Mutating an antibody against an acyl carrier protein

One phenylalanine stood out as the only aromatic residue of the site, at the end of a helix just before a loop with two glycines. It belonged to our target, an acyl carrier protein from Rhodospirillales, possibly shown here as a single domain.

The target: MLPLQDIRTGVVTALARTTDAPETGVNLSGTLDQLGVDSLAFLRLKLILEKTFGVGLPDDFGDRLATGNDVVACVADALKSPVL

The starting antibody Fv: VH: EVQLQESGPSLVKPSQTLSLTCSVTGDSITGDVWSWIRKFPGNKLEYMGYITLVGITVYHPSLKSRISITRDTSKNQYYLQLNSVTTEDTATYYCASGPTLVWGAGTTVTVSS VL: DIVLTQSPATLSVTPGDSVSLSCRASQSVESRLHWYQQKSHESPRLLIKYASTLESGIPSRFSGSGSGTDFTLSINSVETEDFGMYFCQQSYYALRTFGGGTKLEIK

This is the structural model for those sequences.
């Protein structure tokens, strides 16, 4: 299982790629709106996260996400798959 | 359009290391997931492993002690290394891109003394 | 490991018949189930992605359905060029897996 810091780093990379922003400007405490992630960008974010971590994210991914840290928590939960 | 081409030896002796290269054109390897897959005699496919767009590797558990997948982003290439091969490693090896696979042409590797 | 069980192992048909190929997953893969065709001496090609999305350039006689654990590839009016191997593959779990394949052959 990936360490939490590696998950954070991957999510920062994914958010930066989704929004065409530098990684240094990504604040995980910010809301998805503050990070530049609207509804269309969110679909792109989900795909990039799946490519970043190699796992599928559940179809209800995003239903309860408010901040970048919520994204980290959801990815961490997805990586706890018993088949891994 | 992404194109993938495998290169490496067609014959490897038992106990040696199999090394293959996948050369990628038409896209950057930093933007996708890059896989190695093999097809055994008898038409069975095995997903050997992959490297993600941030360099995370995932390997099939039966291969984990002897497989390595690496990449060189400056050459737009990624590599398979499979140590301590036996005749059971005789297969056609494919590189492939993406979560929905685009396949290379494949290279047949025979492990024989 | 997520096991994908394809059935039947072999399906013998006459051109013009319509057929369905089954892929069953040991755990839910939601919609991350993809179908490939491989003819002799060729690389596999993607037919259906994400359970039901037809890949660009693939004839419309191919279709996919299902979600969760039960998936079907359908070929409406099989053509002679359709004979070969068919594989399902899941990309939901980190340890990606293929089904054992279905051979579609001429009766």
């Amino acid at each position: 299982m990936l360490p939490l810091q590696d998950i954070r780093t991957g999510v920062v990379t994914a958010l930066a790629r989704t929004t065409d922003a530098p990684e240094t400007g990504v604040n995980l405490s910010g809301t998805l709106d503050q990070l530049g992630v609207d509804s269309l960008a969110f679909l792109r974010l989900k795909l990039i996260l799946e490519k970043t971590f190699g796992v599928g994210l559940p179809d209800d991914f995003g239903d309860r996400l408010a901040t970048g840290n919520d994204v980290v928590a959801c990815v961490a939960d997805a990586l706890k798959s018993p088949v891994l | 359009e992404v194109q993938l081409q495998e290169s490496g030896p067609s014959l490897v002796k038992p106990s040696q290391t199999l090394s293959l290269t996948c050369s990628v054109t038409g896209d950057s390897i930093t933007g996708d997931v890059w896989s190695w897959i093999r097809k055994f005699p008898g038409n069975k496919l095995e997903y050997m492993g992959y490297i993600t767009l941030v360099g995370i590797t995932v390997y099939h558990p039966s291969l984990k002690s002897r497989i390595s997948i690496t990449r060189d982003t400056s050459k737009n290439q990624y590599y398979l290394q499979l140590n301590s091969v036996t005749t059971e490693d005789t297969a056609t090896y494919y590189c492939a891109s993406g979560p929905t696979l685009v396949w290379g042409a494949g290279t047949t590797v025979t492990v024989s003394s | 490991d997520i096991v994908l069980t394809q059935s039947p192992a072999t399906l013998s048909v006459t051109p013009g018949d319509s057929v369905s190929l089954s892929c069953r997953a040991s755990q839910s893969v939601e919609s991350r189930l993809h179908w490939y065709q491989q003819k002799s001496h060729e690389s596999p090609r993607l037919l259906i992605k994400y359970a039901s999305t037809l890949e660009s350039g693939i004839p419309s006689r191919f279709s996919g359905s299902g979600s969760g654990t039960d998936f079907t590839l359908s070929i409406n009016s099989v053509e002679t060029e359709d004979f070969g191997m068919y594989f399902c593959q899941q990309s939901y779990y980190a340890l990606r897996t293929f089904g054992g394949g279905t051979k579609l052959e001429i009766k």

Nothing was measured: the complexes were predicted, and every effect on binding was judged from those models. Numbering runs sequentially along each chain, not by an antibody scheme. Residues marked heavy or light are the antibody's, and all others are the target's. Each mutant was compared with the parent, the best design up to then.

Mutant 1. It was through heavy Ile56Met that the antibody was modified, and its predicted affinity fell. The CDR-H2 isoleucine had rested against Leu2 and Phe53, whereas the mutant had no reliable docking. That greasy patch may prefer a branched side chain to a flexible one.

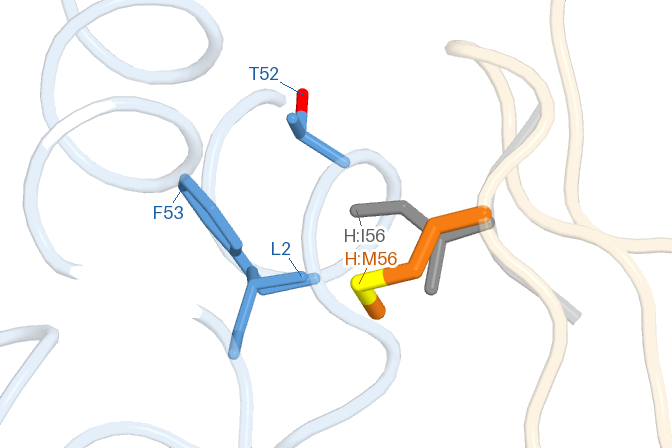
Heavy Ile56Met near Leu2, Thr52 and Phe53, with the old side chain gray, the new one orange and target residues blue. Dashes in these pictures mark polar contacts in a single prediction; the text follows the consensus of the predictions, so the two can differ.

Mutant 2. Heavy Thr52Gly with light Tyr50Thr and Tyr92Ile was worth a look, because it greatly impaired predicted binding. Heavy Thr52 had hydrogen-bonded to the backbone of the target's Thr52 and touched Phe53, while light Tyr92 had lain against Gly56. Light Tyr50 had no lasting contact. The model could not place this mutant with confidence, and no single mutation could be blamed.

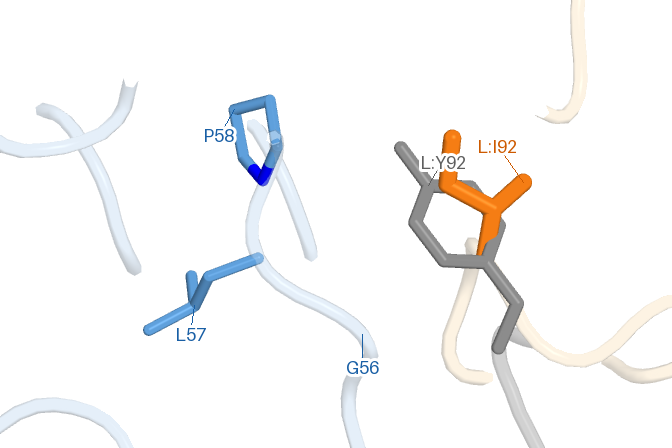
Light Tyr92Ile near Gly56, Leu57 and Pro58.

Mutant 3. With light Tyr92Trp engineered in, the target found a much looser partner in the model. The CDR-L3 tyrosine had paired backbone to backbone with Gly56, and now no dependable pose emerged. Tryptophan's double ring was perhaps too broad to let the backbones meet.

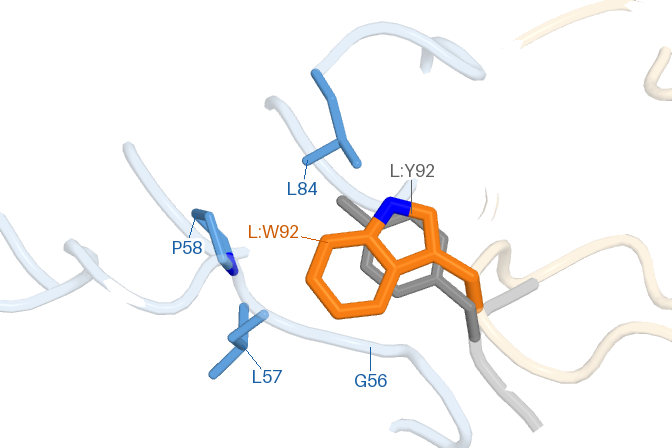
Light Tyr92Trp near Gly56, Leu57, Pro58 and Leu84.

Mutant 4. Heavy Asp32Ile with light Glu30Ser was expected to weaken binding sharply. Heavy Asp32 had touched Lys51, and light Glu30 had contacted Pro58 and bonded to the Asp59 backbone, despite the like charge. Docking became uncertain, and either acid may have been missed.

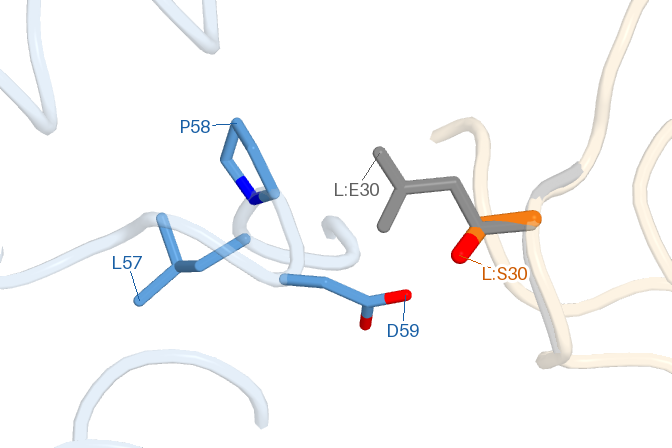
Light Glu30Ser, laid onto the parent's pose, near Leu57, Pro58 and Asp59.

Mutant 5. Through heavy Leu53Val, light Glu30Ile and light Tyr92Gln, predicted affinity fell steeply. Heavy Leu53 had nestled against Arg17, Lys51 and Thr52, and the light pair had held the loop from Gly56 to Asp59. With both regions altered and no trustworthy pose, the cause stayed open.

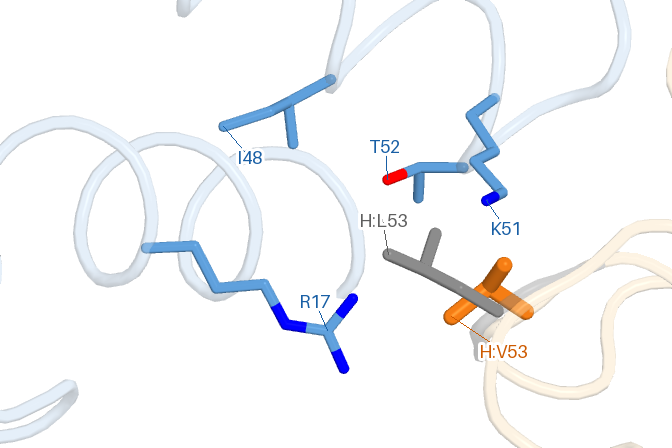
Heavy Leu53Val near Arg17, Ile48, Lys51 and Thr52.

Mutant 6. Light Arg96Lys was worth a look, because it greatly improved predicted binding. Both residues hydrogen-bonded from CDR-L3 to the Gly54 backbone, so the contacts did not explain the gain. The slimmer lysine possibly fitted more easily. This became the parent.

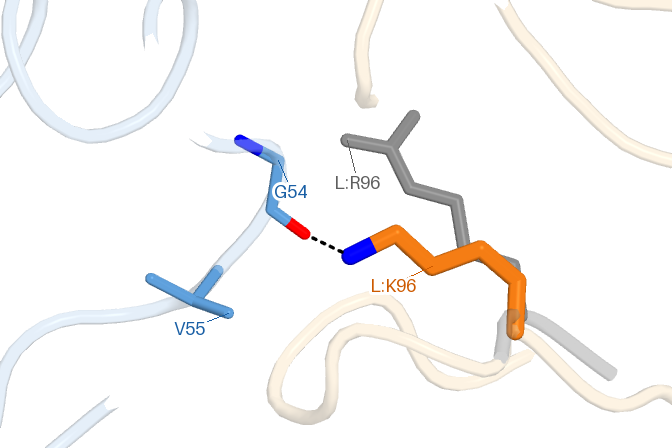
Light Arg96Lys near Gly54 and Val55.

Mutant 7. Once heavy Thr30Gly and Tyr50Phe were engineered in, the modelled partnership was far looser. Heavy Thr30 had bonded to Arg17 through its backbone, and heavy Tyr50 to the backbone of Gly54. No convincing complex formed. Phenylalanine lacks the hydroxyl for that bond, though glycine could also have loosened CDR-H1.

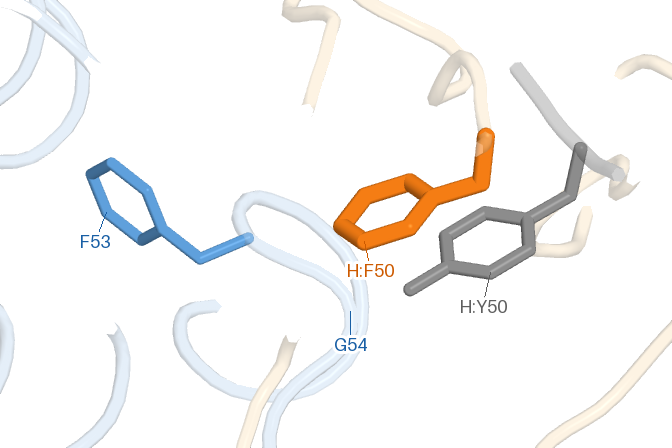
Heavy Tyr50Phe near Phe53 and Gly54.

Mutant 8. Heavy Val33Ile with heavy Leu53Asp was expected to weaken binding. The isoleucine touched Gly54 instead of Lys51, and the aspartate traded leucine's packing and backbone bond for a salt bridge with Arg17. Heavy Tyr50 gained contact with Phe53, but heavy Thr30 lost Arg17 and heavy Asp32 lost a salt bridge with Lys51. The losses apparently outweighed the gains.

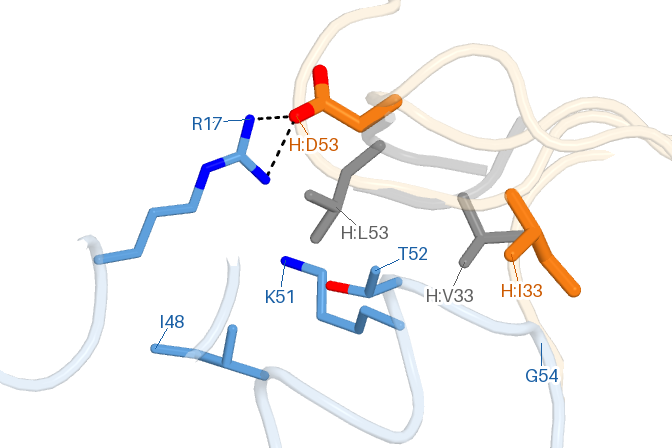
Heavy Leu53Asp and Val33Ile near Arg17, Lys51, Thr52 and Gly54.

Mutant 9. It was through heavy Leu53Ile that the parent was modified, and predicted affinity held steady. Isoleucine kept the backbone bond to Lys51 and the packing against Lys51 and Thr52. It gave up Arg17, suggesting that this contact counted for little. Leucine stayed.

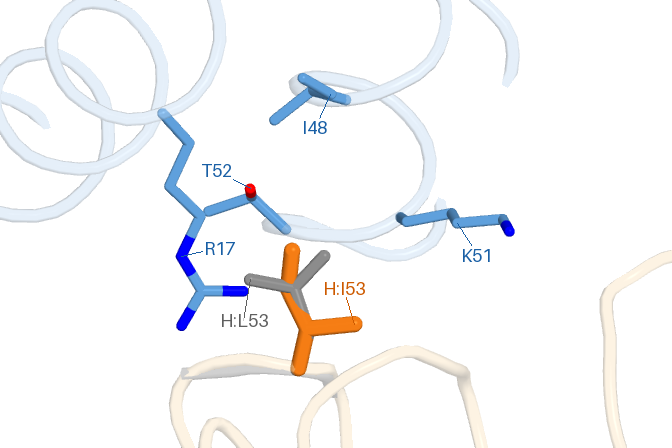
Heavy Leu53Ile near Arg17, Ile48, Lys51 and Thr52.

Mutant 10. Heavy Thr52Phe with light Tyr93Lys was worth a look, because it severely impaired predicted binding. The mutant found no secure pose. A phenyl ring could not supply threonine's hydrogen bond and may have crowded the helix end, but light Tyr93, which had touched Ser81, changed too.

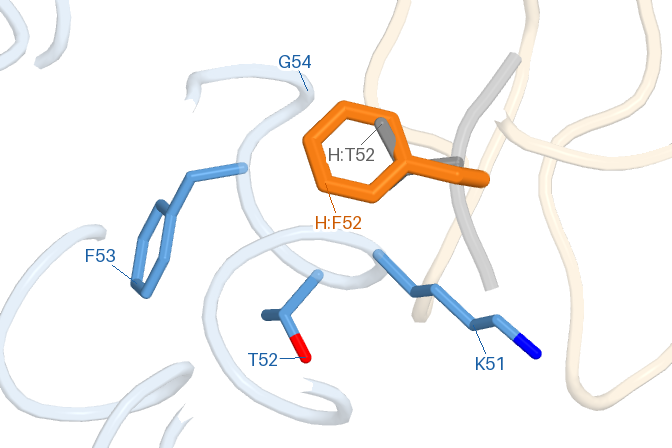
Heavy Thr52Phe, laid onto the parent's pose, near Lys51, Thr52, Phe53 and Gly54.

Mutant 11. With light Leu95Met engineered in, the target found an essentially unchanged partner in the model. Leucine had touched Val83 in the target's tail, and methionine held no regular contact. That contact seemed dispensable, and the parent stood.

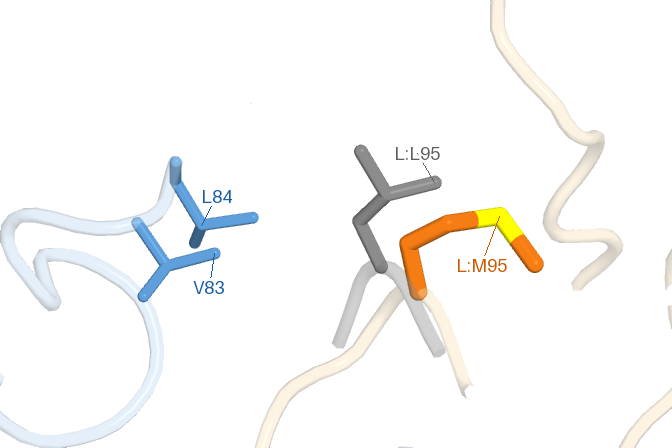
Light Leu95Met near Val83 and Leu84.

Mutant 12. Heavy Leu53Asp with light Tyr92Arg was expected to improve binding. The aspartate only grazed leucine's former partners. The arginine kept the backbone pairing with Gly56, added another hydrogen bond to that backbone and touched Pro58. Heavy Tyr50 gained Phe53 and light Arg32 gained Gly56, while CDR-H1 lost contacts with Arg17 and Lys51. Since the same aspartate had appeared in the poorer mutant 8, arginine was the likelier contributor. Both went forward in the new parent.

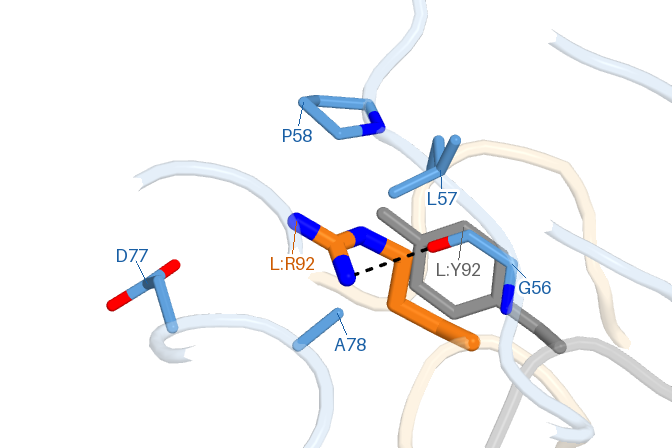
Light Tyr92Arg near Gly56, Pro58, Asp77 and Ala78.

Mutant 13. Through heavy Thr52Asn, heavy Val54Thr and light Glu30Thr, predicted affinity dropped a long way. Asparagine kept the bond to the target's Thr52 but lost the packing there and on Phe53. Heavy Thr54 reached Thr13, while light Thr30 let go of Pro58 and Asp59. Heavy Tyr50 also lost Gly54, and light Ala94 lost Ala78. Small CDR-H1 gains evidently could not compensate.

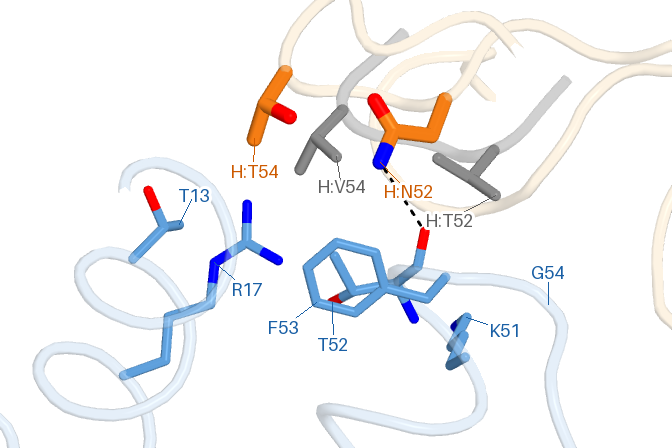
Heavy Thr52Asn and Val54Thr near Thr13, Arg17, Thr52 and Phe53.

Mutant 14. Heavy Gly31Ser and Thr57Ile with light Arg32Tyr were worth a look, because they improved predicted binding. Heavy Ser31 gained a backbone hydrogen bond to Lys51, while heavy position 57 remained out of contact. In CDR-L1, tyrosine replaced arginine's salt bridge to Glu50 with a hydrogen bond, kept the Leu57 backbone bond, and lay against Glu50, Gly56 and Leu57. It also removed a positive charge near Lys46. That plausibly helped, although no mutation was tested alone. All three entered the parent.

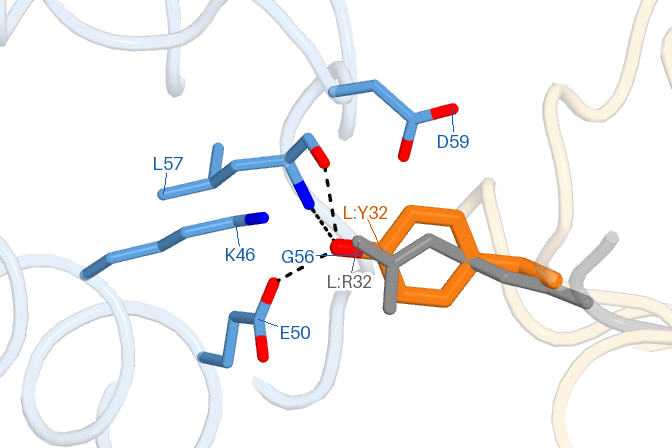
Light Arg32Tyr near Lys46, Glu50, Gly56 and Leu57.

Mutant 15. With heavy Val33Glu and Leu101Gly engineered in, the modelled partnership was about as tight as before. Valine had touched Lys51, but glutamate merely brushed Gly54 and formed no salt bridge. Heavy position 101, in CDR-H3, made no stable contact either way. Neither mutation was kept.

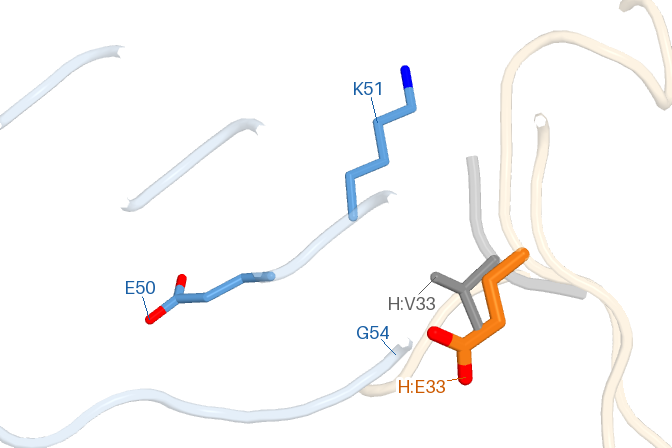
Heavy Val33Glu near Glu50, Lys51 and Gly54.

Mutant 16. Heavy Val33Glu, Thr100Val and Leu101Gly together were expected to leave binding much as it was. The glutamate again skimmed Gly54, and both CDR-H3 positions stayed off the target. Heavy Asp53 gained a salt bridge with Lys51, without evident net benefit, so the parent remained.

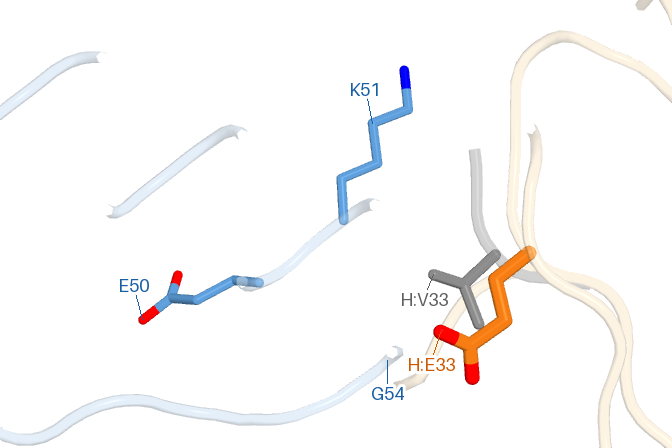
Heavy Val33Glu near Glu50, Lys51 and Gly54.

Mutant 17. It was through light Arg92Gln that the parent was modified, and predicted affinity fell. In this parent, arginine formed a salt bridge with Asp77. Glutamine kept the backbone pairing with Gly56 but lost that bridge and the second Gly56 bond, while light Tyr93 and Ala94 both released Ala78. Arginine's reach and charge seemed to secure CDR-L3 against this helix.

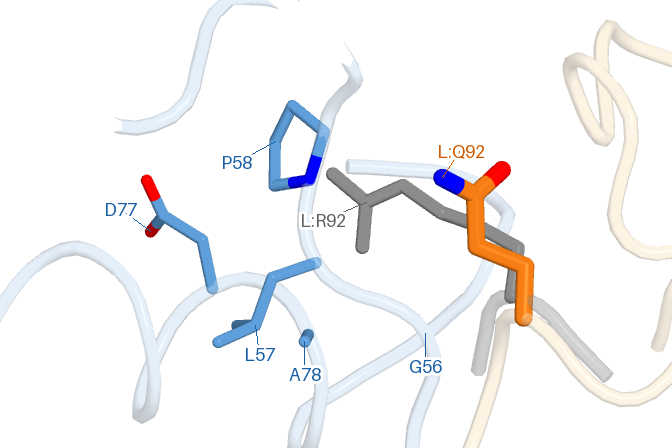
Light Arg92Gln near Gly56, Pro58, Asp77 and Ala78.

Mutant 18. Heavy Thr100Val with light Ser31Lys and Arg92Tyr was worth a look, because it impaired predicted binding. The first two positions had no consistent contact before or after. Tyrosine leaned on Gly56 and Pro58 but lost the Asp77 bridge and the second Gly56 bond. Heavy Ser31 lost Lys51, light Tyr32 its packing on Leu57, and light Tyr93 its touch on Ala78. Removing arginine was the probable cause, as in mutant 17.

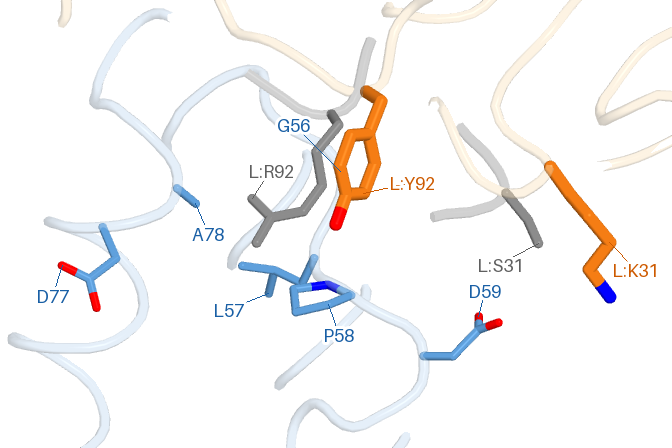
Light Arg92Tyr and Ser31Lys near Gly56, Pro58, Asp59 and Asp77.

The best design was therefore mutant 14, carrying heavy Gly31Ser, Leu53Asp and Thr57Ile with light Arg32Tyr, Tyr92Arg and Arg96Lys. Its interface was confidently modelled, and its predicted binding was far better than at the start.

Its sequence: VH: EVQLQESGPSLVKPSQTLSLTCSVTGDSITSDVWSWIRKFPGNKLEYMGYITDVGIIVYHPSLKSRISITRDTSKNQYYLQLNSVTTEDTATYYCASGPTLVWGAGTTVTVSS VL: DIVLTQSPATLSVTPGDSVSLSCRASQSVESYLHWYQQKSHESPRLLIKYASTLESGIPSRFSGSGSGTDFTLSINSVETEDFGMYFCQQSRYALKTFGGGTKLEIK

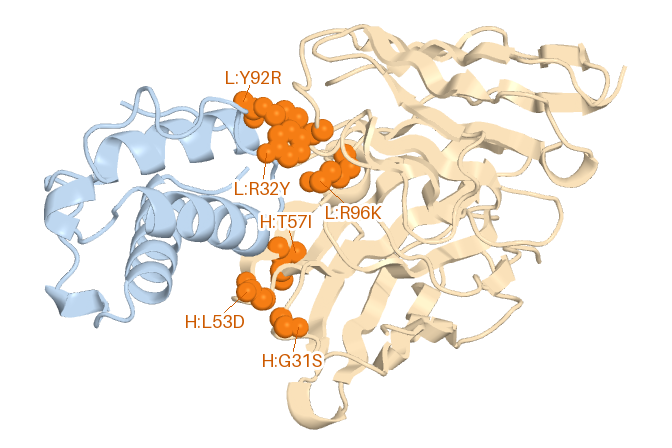
The final complex, with the target pale blue, the antibody pale orange and the side chains that differ from the start as orange spheres.

So what did this target want? The predictions favored hydrogen bonds to its exposed backbone from Thr52 to Asp59. In the light chain, that meant lysine at 96 for Gly54 and arginine at 92 for Gly56 and nearby Asp77. Less directly, they supported light Tyr32 beside Glu50 and Leu57, and light Glu30 beside Pro58. Around Phe53, they favored heavy Tyr50 with its hydroxyl, a compact heavy Thr52 and a branched, hydrophobic heavy Ile56. Heavy positions 33, 53, 100 and 101 and light 95 tolerated some change.

The predictions argued against methionine at heavy 56 and tryptophan or glutamine at light 92. Replacing heavy Tyr50, heavy Thr52 or light Glu30 also looked risky, although those changes were only ever tested alongside others.